# Side-chain replacements in a minibinder against a Eubacteriales carbohydrate-binding domain-containing protein

The target is a carbohydrate-binding domain-containing protein from Eubacteriales.

Target sequence: MYVPITKYPWGGSFCPEAFAEAKLTGSGLKFRLWCCEKHPRVTMTKPNSLVCLDSCLEVFLNPYPDFTRDYLNFEMNAAGTLLLQKGPDRAHRSFVNLAVPHYPQVRAWQLPDVWGVEMEVPFAFLQQIYGPAAPALPQNPVGNFYQCSGPPQEHYACWSSPHSPHPDFHRPDAFREIPFSR

Starting binder sequence: MDEKILEGFKEFYANPEYVQQMVEYVDSNKSEYESEEQIEIVKDFIYALFKALAKDPEKDMYDFVDKYVEENGLDDSDKKVADKIVIFLIFA

Here is the predicted structure of the unmutated complex.
Amino acid sequence: MYVPITKYPWGGSFCPEAFAEAKLTGSGLKFRLWCCEKHPRVTMTKPNSLVCLDSCLEVFLNPYPDFTRDYLNFEMNAAGTLLLQKGPDRAHRSFVNLAVPHYPQVRAWQLPDVWGVEMEVPFAFLQQIYGPAAPALPQNPVGNFYQCSGPPQEHYACWSSPHSPHPDFHRPDAFREIPFSR
Amino acid sequence: MDEKILEGFKEFYANPEYVQQMVEYVDSNKSEYESEEQIEIVKDFIYALFKALAKDPEKDMYDFVDKYVEENGLDDSDKKVADKIVIFLIFA
């Protein structure tokens, strides 16, 4: 089962379709996203670079919405480069250190008319960055999925549409329960 | 708190590596700009924006654009490219 990343609340003339699939595994949360965009831009290859300057697929995840407001933003390009931050809103975020045990691994793929990413977020990783007071396993995770690119064909697509006058993905008020399959 | 796990957000805007990534993006997309003068205007704006955000990460970036455009006598075309820079930072 997958969900569409097809809402364009800020409009635009180039509106490629994208999709996300979320799976609950024995060891973590697995995400698979893809975008029907030809020739994705790929320039960032260093972890925690400004990946959103490339064609980008994004997972916003709060694994413990009753425990904390802190969400993760995973931003990934067609090279599998990952930017990963944690915090309660845009202004108060931290980069997640690459040395954290079980740091998520991203695998990217590209075909002539579609590109995509796969990423597993281990439960052990979540325990490291949310700490021992957090629940042992995710509890009704909420979040959003996004797809974007900059010029020349700018587009900003959402699974759940934020209600902001300008493009802005850091909108926890638009988060929805993520439909994990088994 | 384990500082090895998280790096502070305030260092993002003060980190010259990220300013450089934005400037390099402008230099690699020169055809998106009307002139060499506009390229320099956008670069100057990027430096000013990051400096302001390093002092106040909660600053409204679109308000900053409006004030910057007025204070520097910039036209609507210059404002459009400055707004695009803000959009990239909102998504960062």

All structures and effects described here are computed from models of the interface, not measured in the laboratory.

## 1. I5Y

Replacement I5Y, in binder helix 1, gives a higher predicted affinity than the starting design. I5 lies against target I129 and shares a backbone hydrogen bond with target N97. Y5 occupies a different site, hydrogen bonding to target D70 and K86 and contacting target G87, P88 and H92 through S94. The larger ring may cover more surface, although the relocation makes the cause hard to isolate. This candidate becomes the parent, the design on which further replacements are made.

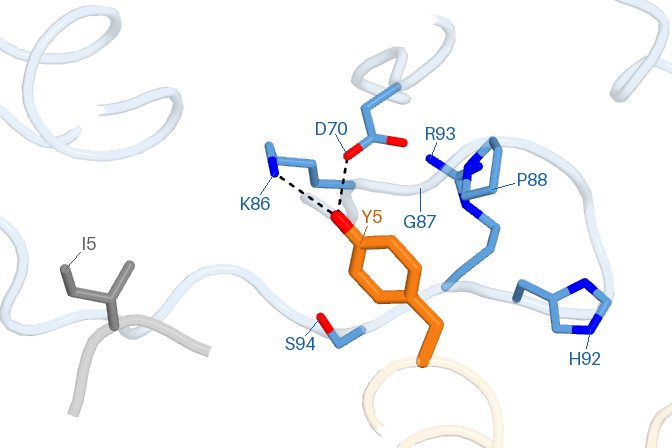
I5Y near target D70, K86 and H92, with the old binder laid onto the new pose, the old side chain in gray, the new one in orange and target residues in blue. Each close-up shows one of several predicted models, with close polar atoms joined by dashes; the text follows the consensus of the predictions, so the two can differ.

## 2. Y5F

With Y5F, predicted binding is essentially unchanged. Phenylalanine lacks the hydroxyl needed for the bonds to target D70 and K86. It settles instead against target V100 and P101, with a backbone hydrogen bond to target N97. The advantage over isoleucine may therefore come from an aromatic ring rather than from particular hydrogen bonds. The parent keeps Y5.

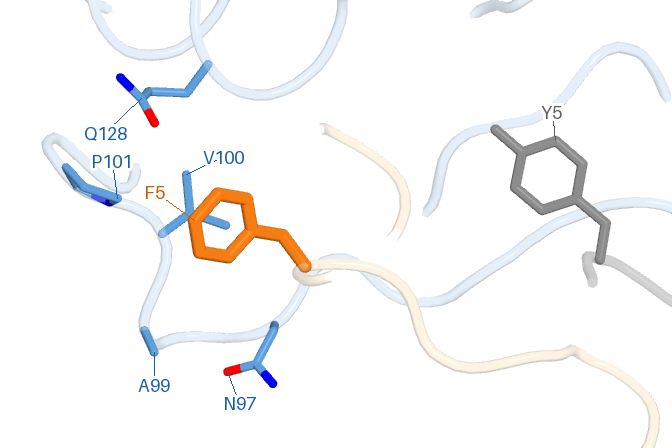
Y5F beside target N97, V100 and P101, with the old binder superimposed on the new pose.

## 3. Y18A

The Y18A candidate scores far below the parent. In binder helix 2, Y18 rests on target L50 and F95 and hydrogen bonds to the backbone of target N48. Alanine offers neither the broad nonpolar face nor the hydroxyl, which plausibly explains the drop. The model cannot place this candidate reliably, so its contacts are unknown. It is discarded.

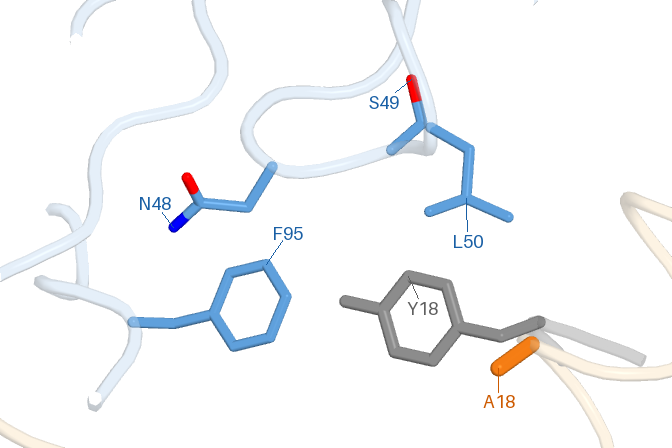
Y18A with target N48, S49, L50 and F95.

## 4. E58N

E58N, in a binder loop, leaves predicted affinity about where it was. E58 hydrogen bonds to target H92, whereas the shorter, neutral asparagine only grazes target A91 and H92. Binder Y5 also trades its bonds to target D70 and K86 for contacts with target N97, A99 and V100. The bond to target H92 appears dispensable, though the shift at Y5 could mask a cost. The replacement is not kept.

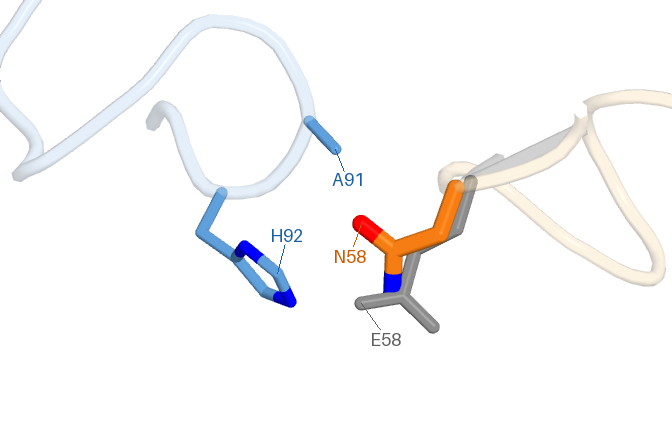
E58N next to target A91 and H92.

## 5. Y18V

Predicted binding is much weaker with Y18V. Valine still touches target L50 but gives up target F95 and the bond to the target N48 backbone. Other contacts rearrange, with binder Q21 no longer packing against target L50. Together with Y18A, this suggests that a small nonpolar residue cannot match the reach of tyrosine, although neither candidate separates the ring's contribution from the hydroxyl's. Y18 stays.

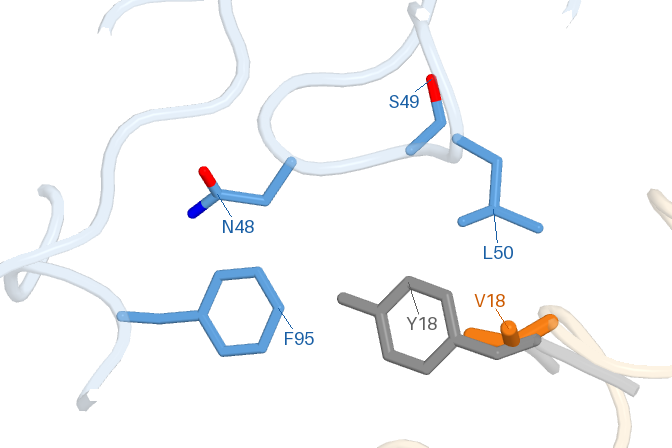
Y18V among target N48, S49, L50 and F95.

## 6. S28D

The candidate carrying S28D, in binder helix 2, scores level with the parent. A hydrogen bond from serine to target R41 becomes a salt bridge, while binder Y5 and F9 lose some packing. Opposite charges bring no evident gain here, perhaps because their attraction is offset by the cost of removing water from the carboxylate. S28 is retained.

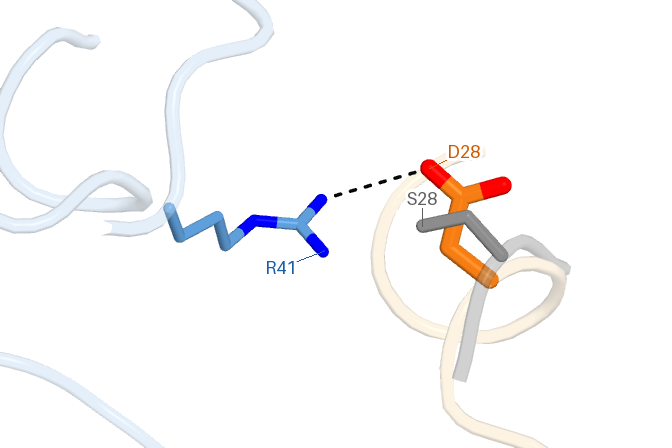
S28D and target R41.

## 7. I90W

I90W, in binder helix 5, makes no appreciable difference to predicted affinity. Both side chains lie against target R90 and D168, and W90 adds a hydrogen bond from its backbone to target R90. Elsewhere, binder Y5 loses its bonds to target D70 and K86. The indole finds no new partner, so its extra bulk seems to offer little. The parent is unchanged.

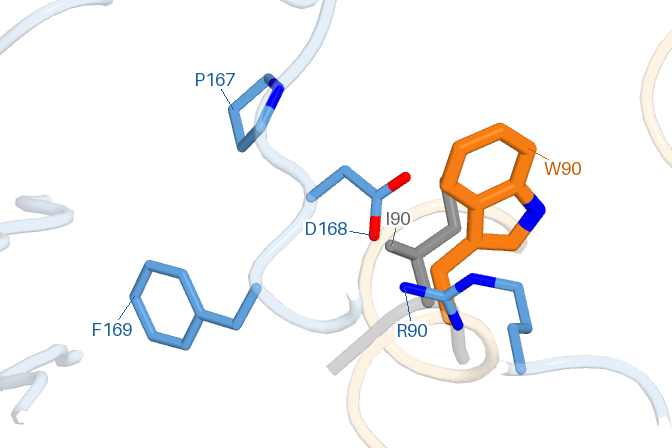
I90W alongside target R90, P167, D168 and F169.

## 8. D2Y

By the model, the D2Y candidate is about as likely to bind as the parent. D2, at the start of binder helix 1, has only marginal contact with target H92, while tyrosine reaches target I129 and G131. Binder Y5 again leaves target D70 and K86 for target N97, A99 and V100. This end of the helix seems to have alternative placements of similar merit. D2Y is not carried forward.

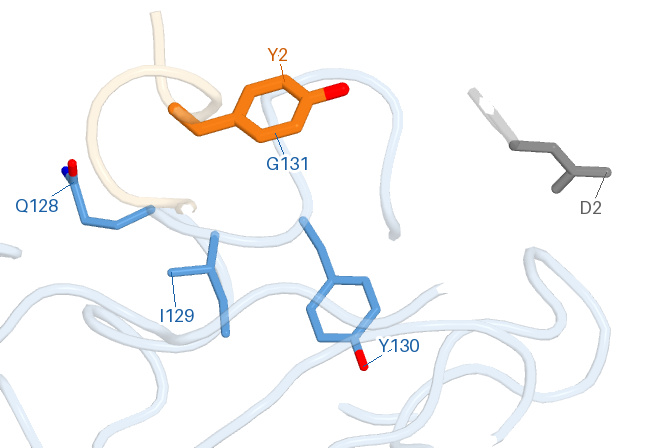
D2Y near target I129 and G131, with the old binder overlaid on the new pose.

## 9. E58D

Predicted binding holds steady with E58D. Aspartate preserves the negative charge and the hydrogen bond to target H92 but no longer packs against that residue. Binder Y5 shifts as it does with E58N. The two candidates suggest that neither the length nor the charge of this loop residue is critical, and E58 remains.

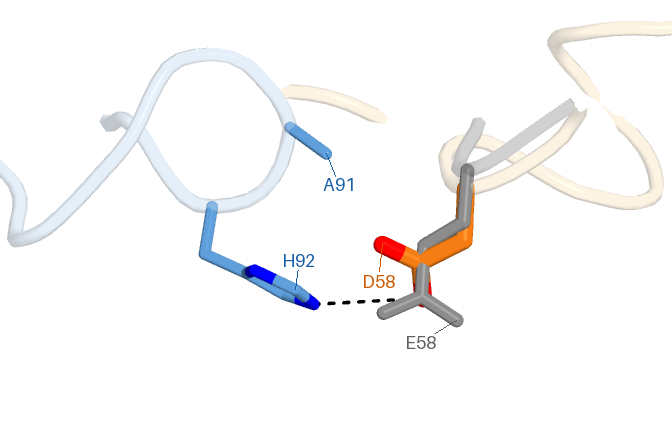
E58D beside target A91 and H92.

## 10. Y62K

For Y62K, in binder helix 4, predicted affinity is lower. The tyrosine ring lies against target H166, whereas lysine forms no lasting contact with the target. A flexible, charged chain is probably a poor substitute for a flat ring next to histidine. Contacts also shift elsewhere, including new ones between binder Y25 and target P151, without making up the loss. The parent keeps Y62.

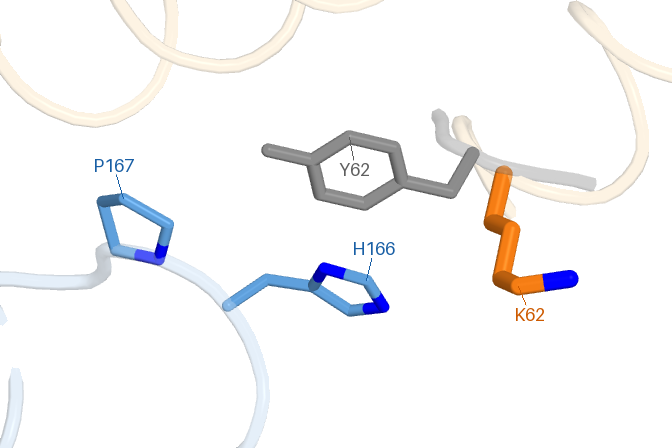
Y62K with target H166 and P167.

## 11. Y25M

Replacement Y25M, in binder helix 2, scores on a par with the parent. Y25 contacts target R41 and L53; methionine keeps target L53 and exchanges target R41 for P151. Binder N29 and F88 also come against target P151 as binder E32 leaves it. A long nonpolar chain can apparently stand in for the ring, but without a gain it is not adopted.

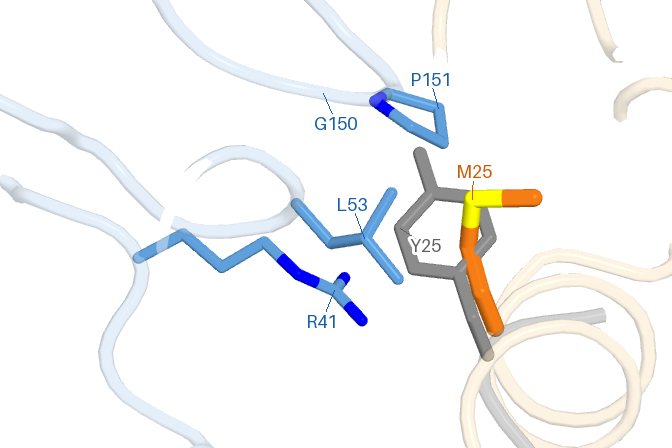
Y25M among target R41, L53, G150 and P151.

## 12. Y25Q

The Y25Q candidate is far less likely to bind, by the model. Glutamine still touches target L53 but loses target R41, and binder Y5 and E58 each lose some packing. Methionine also gives up target R41 and is tolerated, so that loss alone is an unlikely cause. Since glutamine and methionine are similar in size, the likelier problem is a polar amide set against leucine. Y25 is retained.

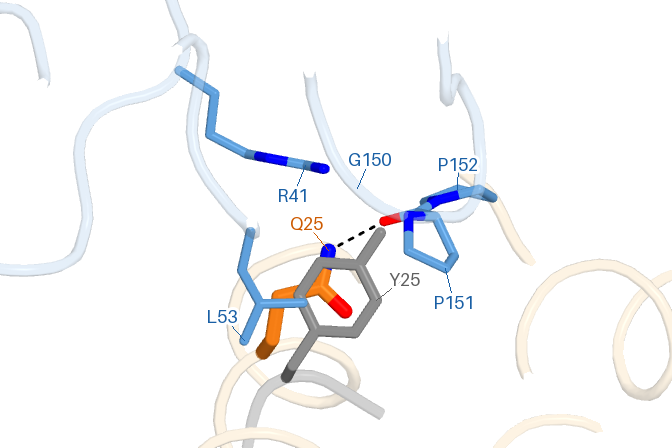
Y25Q near target R41, L53, P151 and P152.

## 13. F9M

With F9M, in binder helix 1, predicted binding is much stronger. F9 contacts target R90, A91 and R93. M9 lies along target A91, H92 and R93 and forms a backbone-to-backbone hydrogen bond with target R93. The binder's terminal A92 also gains a backbone bond to target R93, and binder Y18 and F88 pick up target S49 and P151, respectively.

Flexible methionine may let the binder settle against this target loop better than a rigid ring does. However, F9 has the same partners and backbone bond in the starting design as M9 has here, so those contacts alone do not explain the size of the gain. The candidate, I5Y+F9M, becomes the parent.

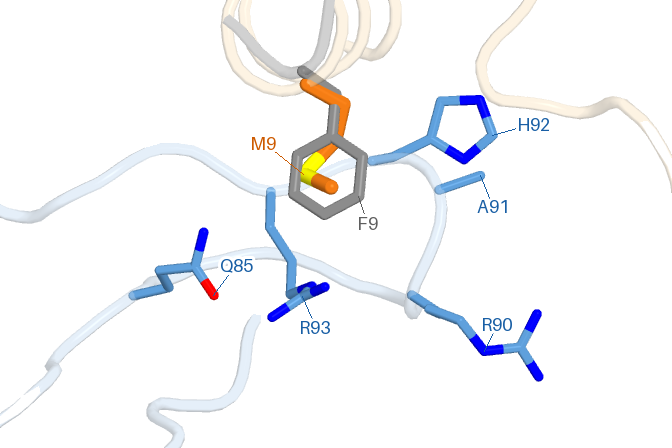
F9M against target R90, A91, H92 and R93.

## 14. M9V

M9V scores below the new parent. Valine keeps the backbone bond to target R93 and the contact with target A91, but no longer packs against target H92 and R93. The drop occurs even though binder K4 is no longer close to the similarly charged target K86. The short, branched side chain probably lacks the reach needed here, and M9 stays.

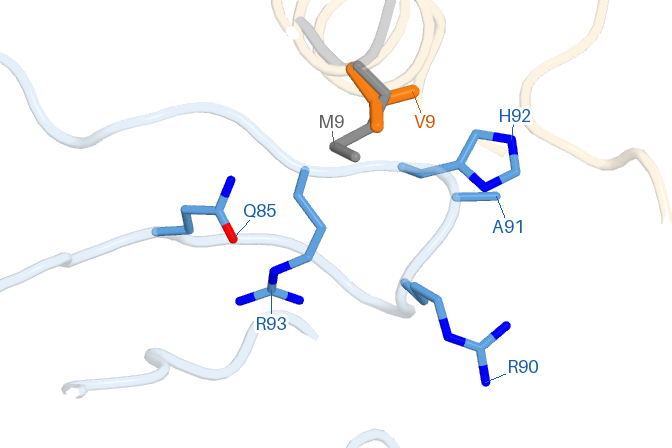
M9V with target A91, H92 and R93.

## 15. F91N

Predicted affinity is higher with F91N, near the end of binder helix 5. F91 contacts target C52, Y156, P167, D168 and F169. Asparagine keeps only the packing against target F169 but hydrogen bonds to the backbone of target P167 and F169. Binder I90 also gains a backbone bond to target R90. A small amide can both donate and accept hydrogen bonds, and satisfying this loop's backbone may outweigh the lost nonpolar contact. The parent is now I5Y+F9M+F91N.

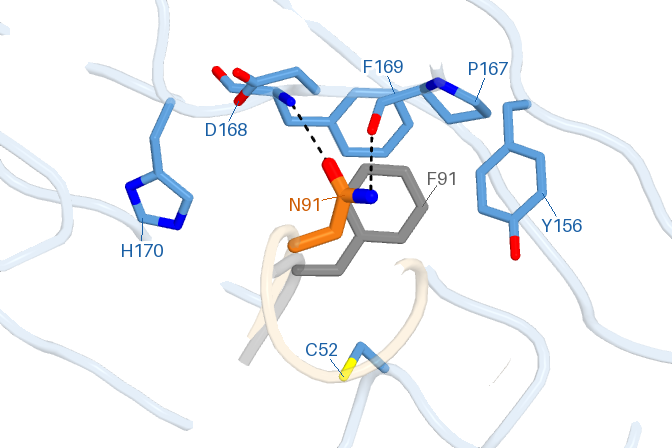
F91N among target C52, Y156, P167, D168 and F169.

## 16. F88R

F88R, also in binder helix 5, has little effect on predicted binding. F88 sits against target L53 and G150. Arginine keeps target L53, contacts and hydrogen bonds to target Y156, and bonds to the backbone of target C52 and S149. These bonds may only repay the cost of losing the ring and partly burying a charge. The parent retains F88.

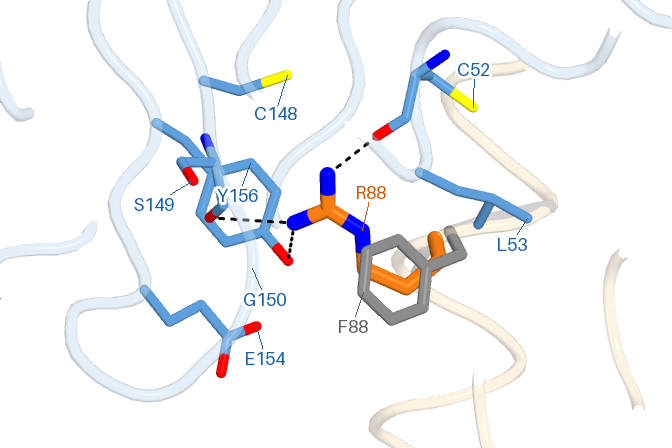
F88R near target C52, L53, S149, G150 and Y156.

## 17. Y62F

The Y62F candidate and the parent score about equally. Phenylalanine rests on target H166 as tyrosine does, and no other contacts change. Read alongside Y62K, this points to the ring as the useful feature and the hydroxyl as optional. Y62 is left in place.

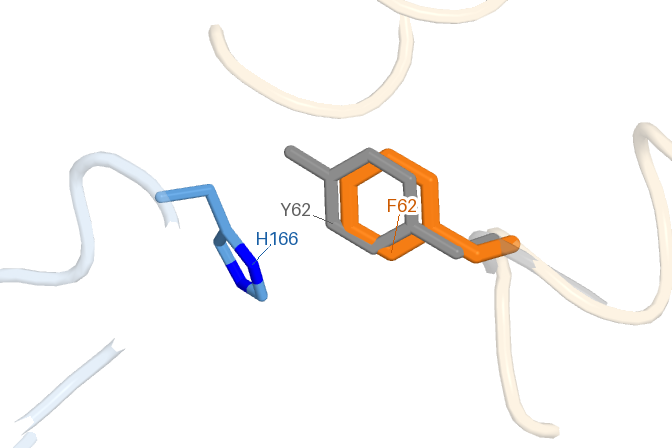
Y62F beside target H166.

## 18. N91M

With N91M, predicted affinity is comparable to the parent's. Methionine gives up the hydrogen bonds to the target backbone and instead covers target Y156, P167, D168 and F169. Binder Y25 gains a bond to the backbone of target P151, and binder E32 touches target P152. Flexible packing thus seems able to substitute for the polar bonds, so part of the benefit of F91N may come from removing a rigid ring. N91 is kept.

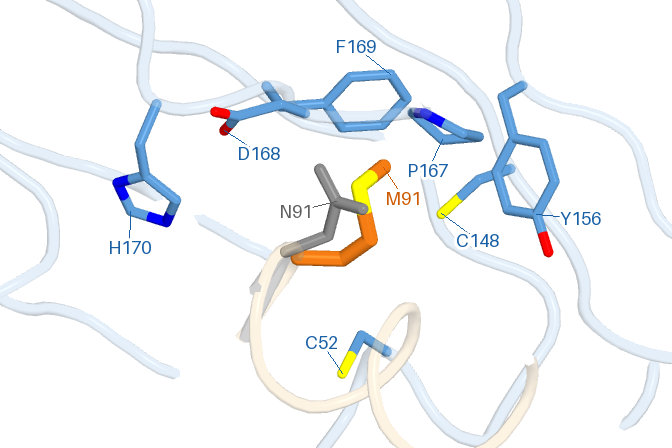
N91M with target Y156, P167, D168 and F169.

## Final design and the target's preferences

The best design in the series is candidate 15, I5Y+F9M+F91N. Its predicted affinity is much higher than that of the starting design, and its interface is modelled with confidence.

Final binder sequence: MDEKYLEGMKEFYANPEYVQQMVEYVDSNKSEYESEEQIEIVKDFIYALFKALAKDPEKDMYDFVDKYVEENGLDDSDKKVADKIVIFLINA

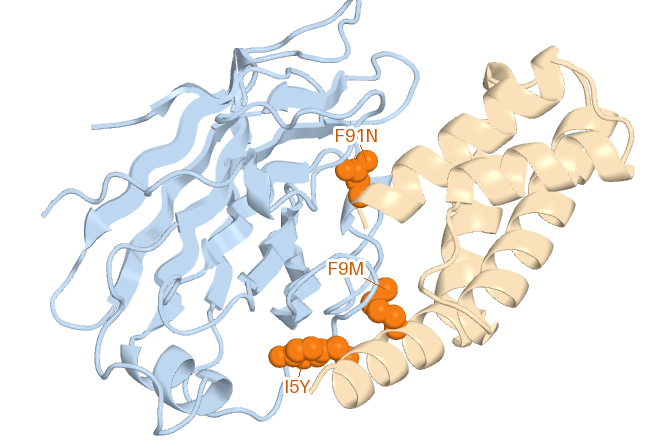
The whole final complex, with the target in pale blue, the binder in pale orange and the side chains introduced by I5Y+F9M+F91N as orange spheres.

Along the target loop from A91 to R93, the predictions favor a long, flexible, nonpolar side chain at binder position 9, where methionine scores above both phenylalanine and valine. Nearby, binder position 5 favors an aromatic ring over isoleucine, although the ring's placement varies among the models.

The nonpolar target residues L50, L53 and F95 are met by binder helix 2. Here the predictions favor tyrosine at position 18, which also reaches the target N48 backbone, and a large hydrophobic residue such as tyrosine or methionine at position 25. Along the target loop from H166 to F169, they favor an aromatic ring at binder position 62 and either a backbone-bonding asparagine or a pliable methionine at binder position 91.

The binder residues most disfavored are small ones at position 18 and glutamine at position 25; lysine at 62 and phenylalanine at 9 or 91 are also best avoided. The replacements tried at binder positions 2, 28, 58, 88 and 90 make little difference, so an added salt bridge, extra hydrogen bonds or greater bulk does not by itself strengthen predicted binding.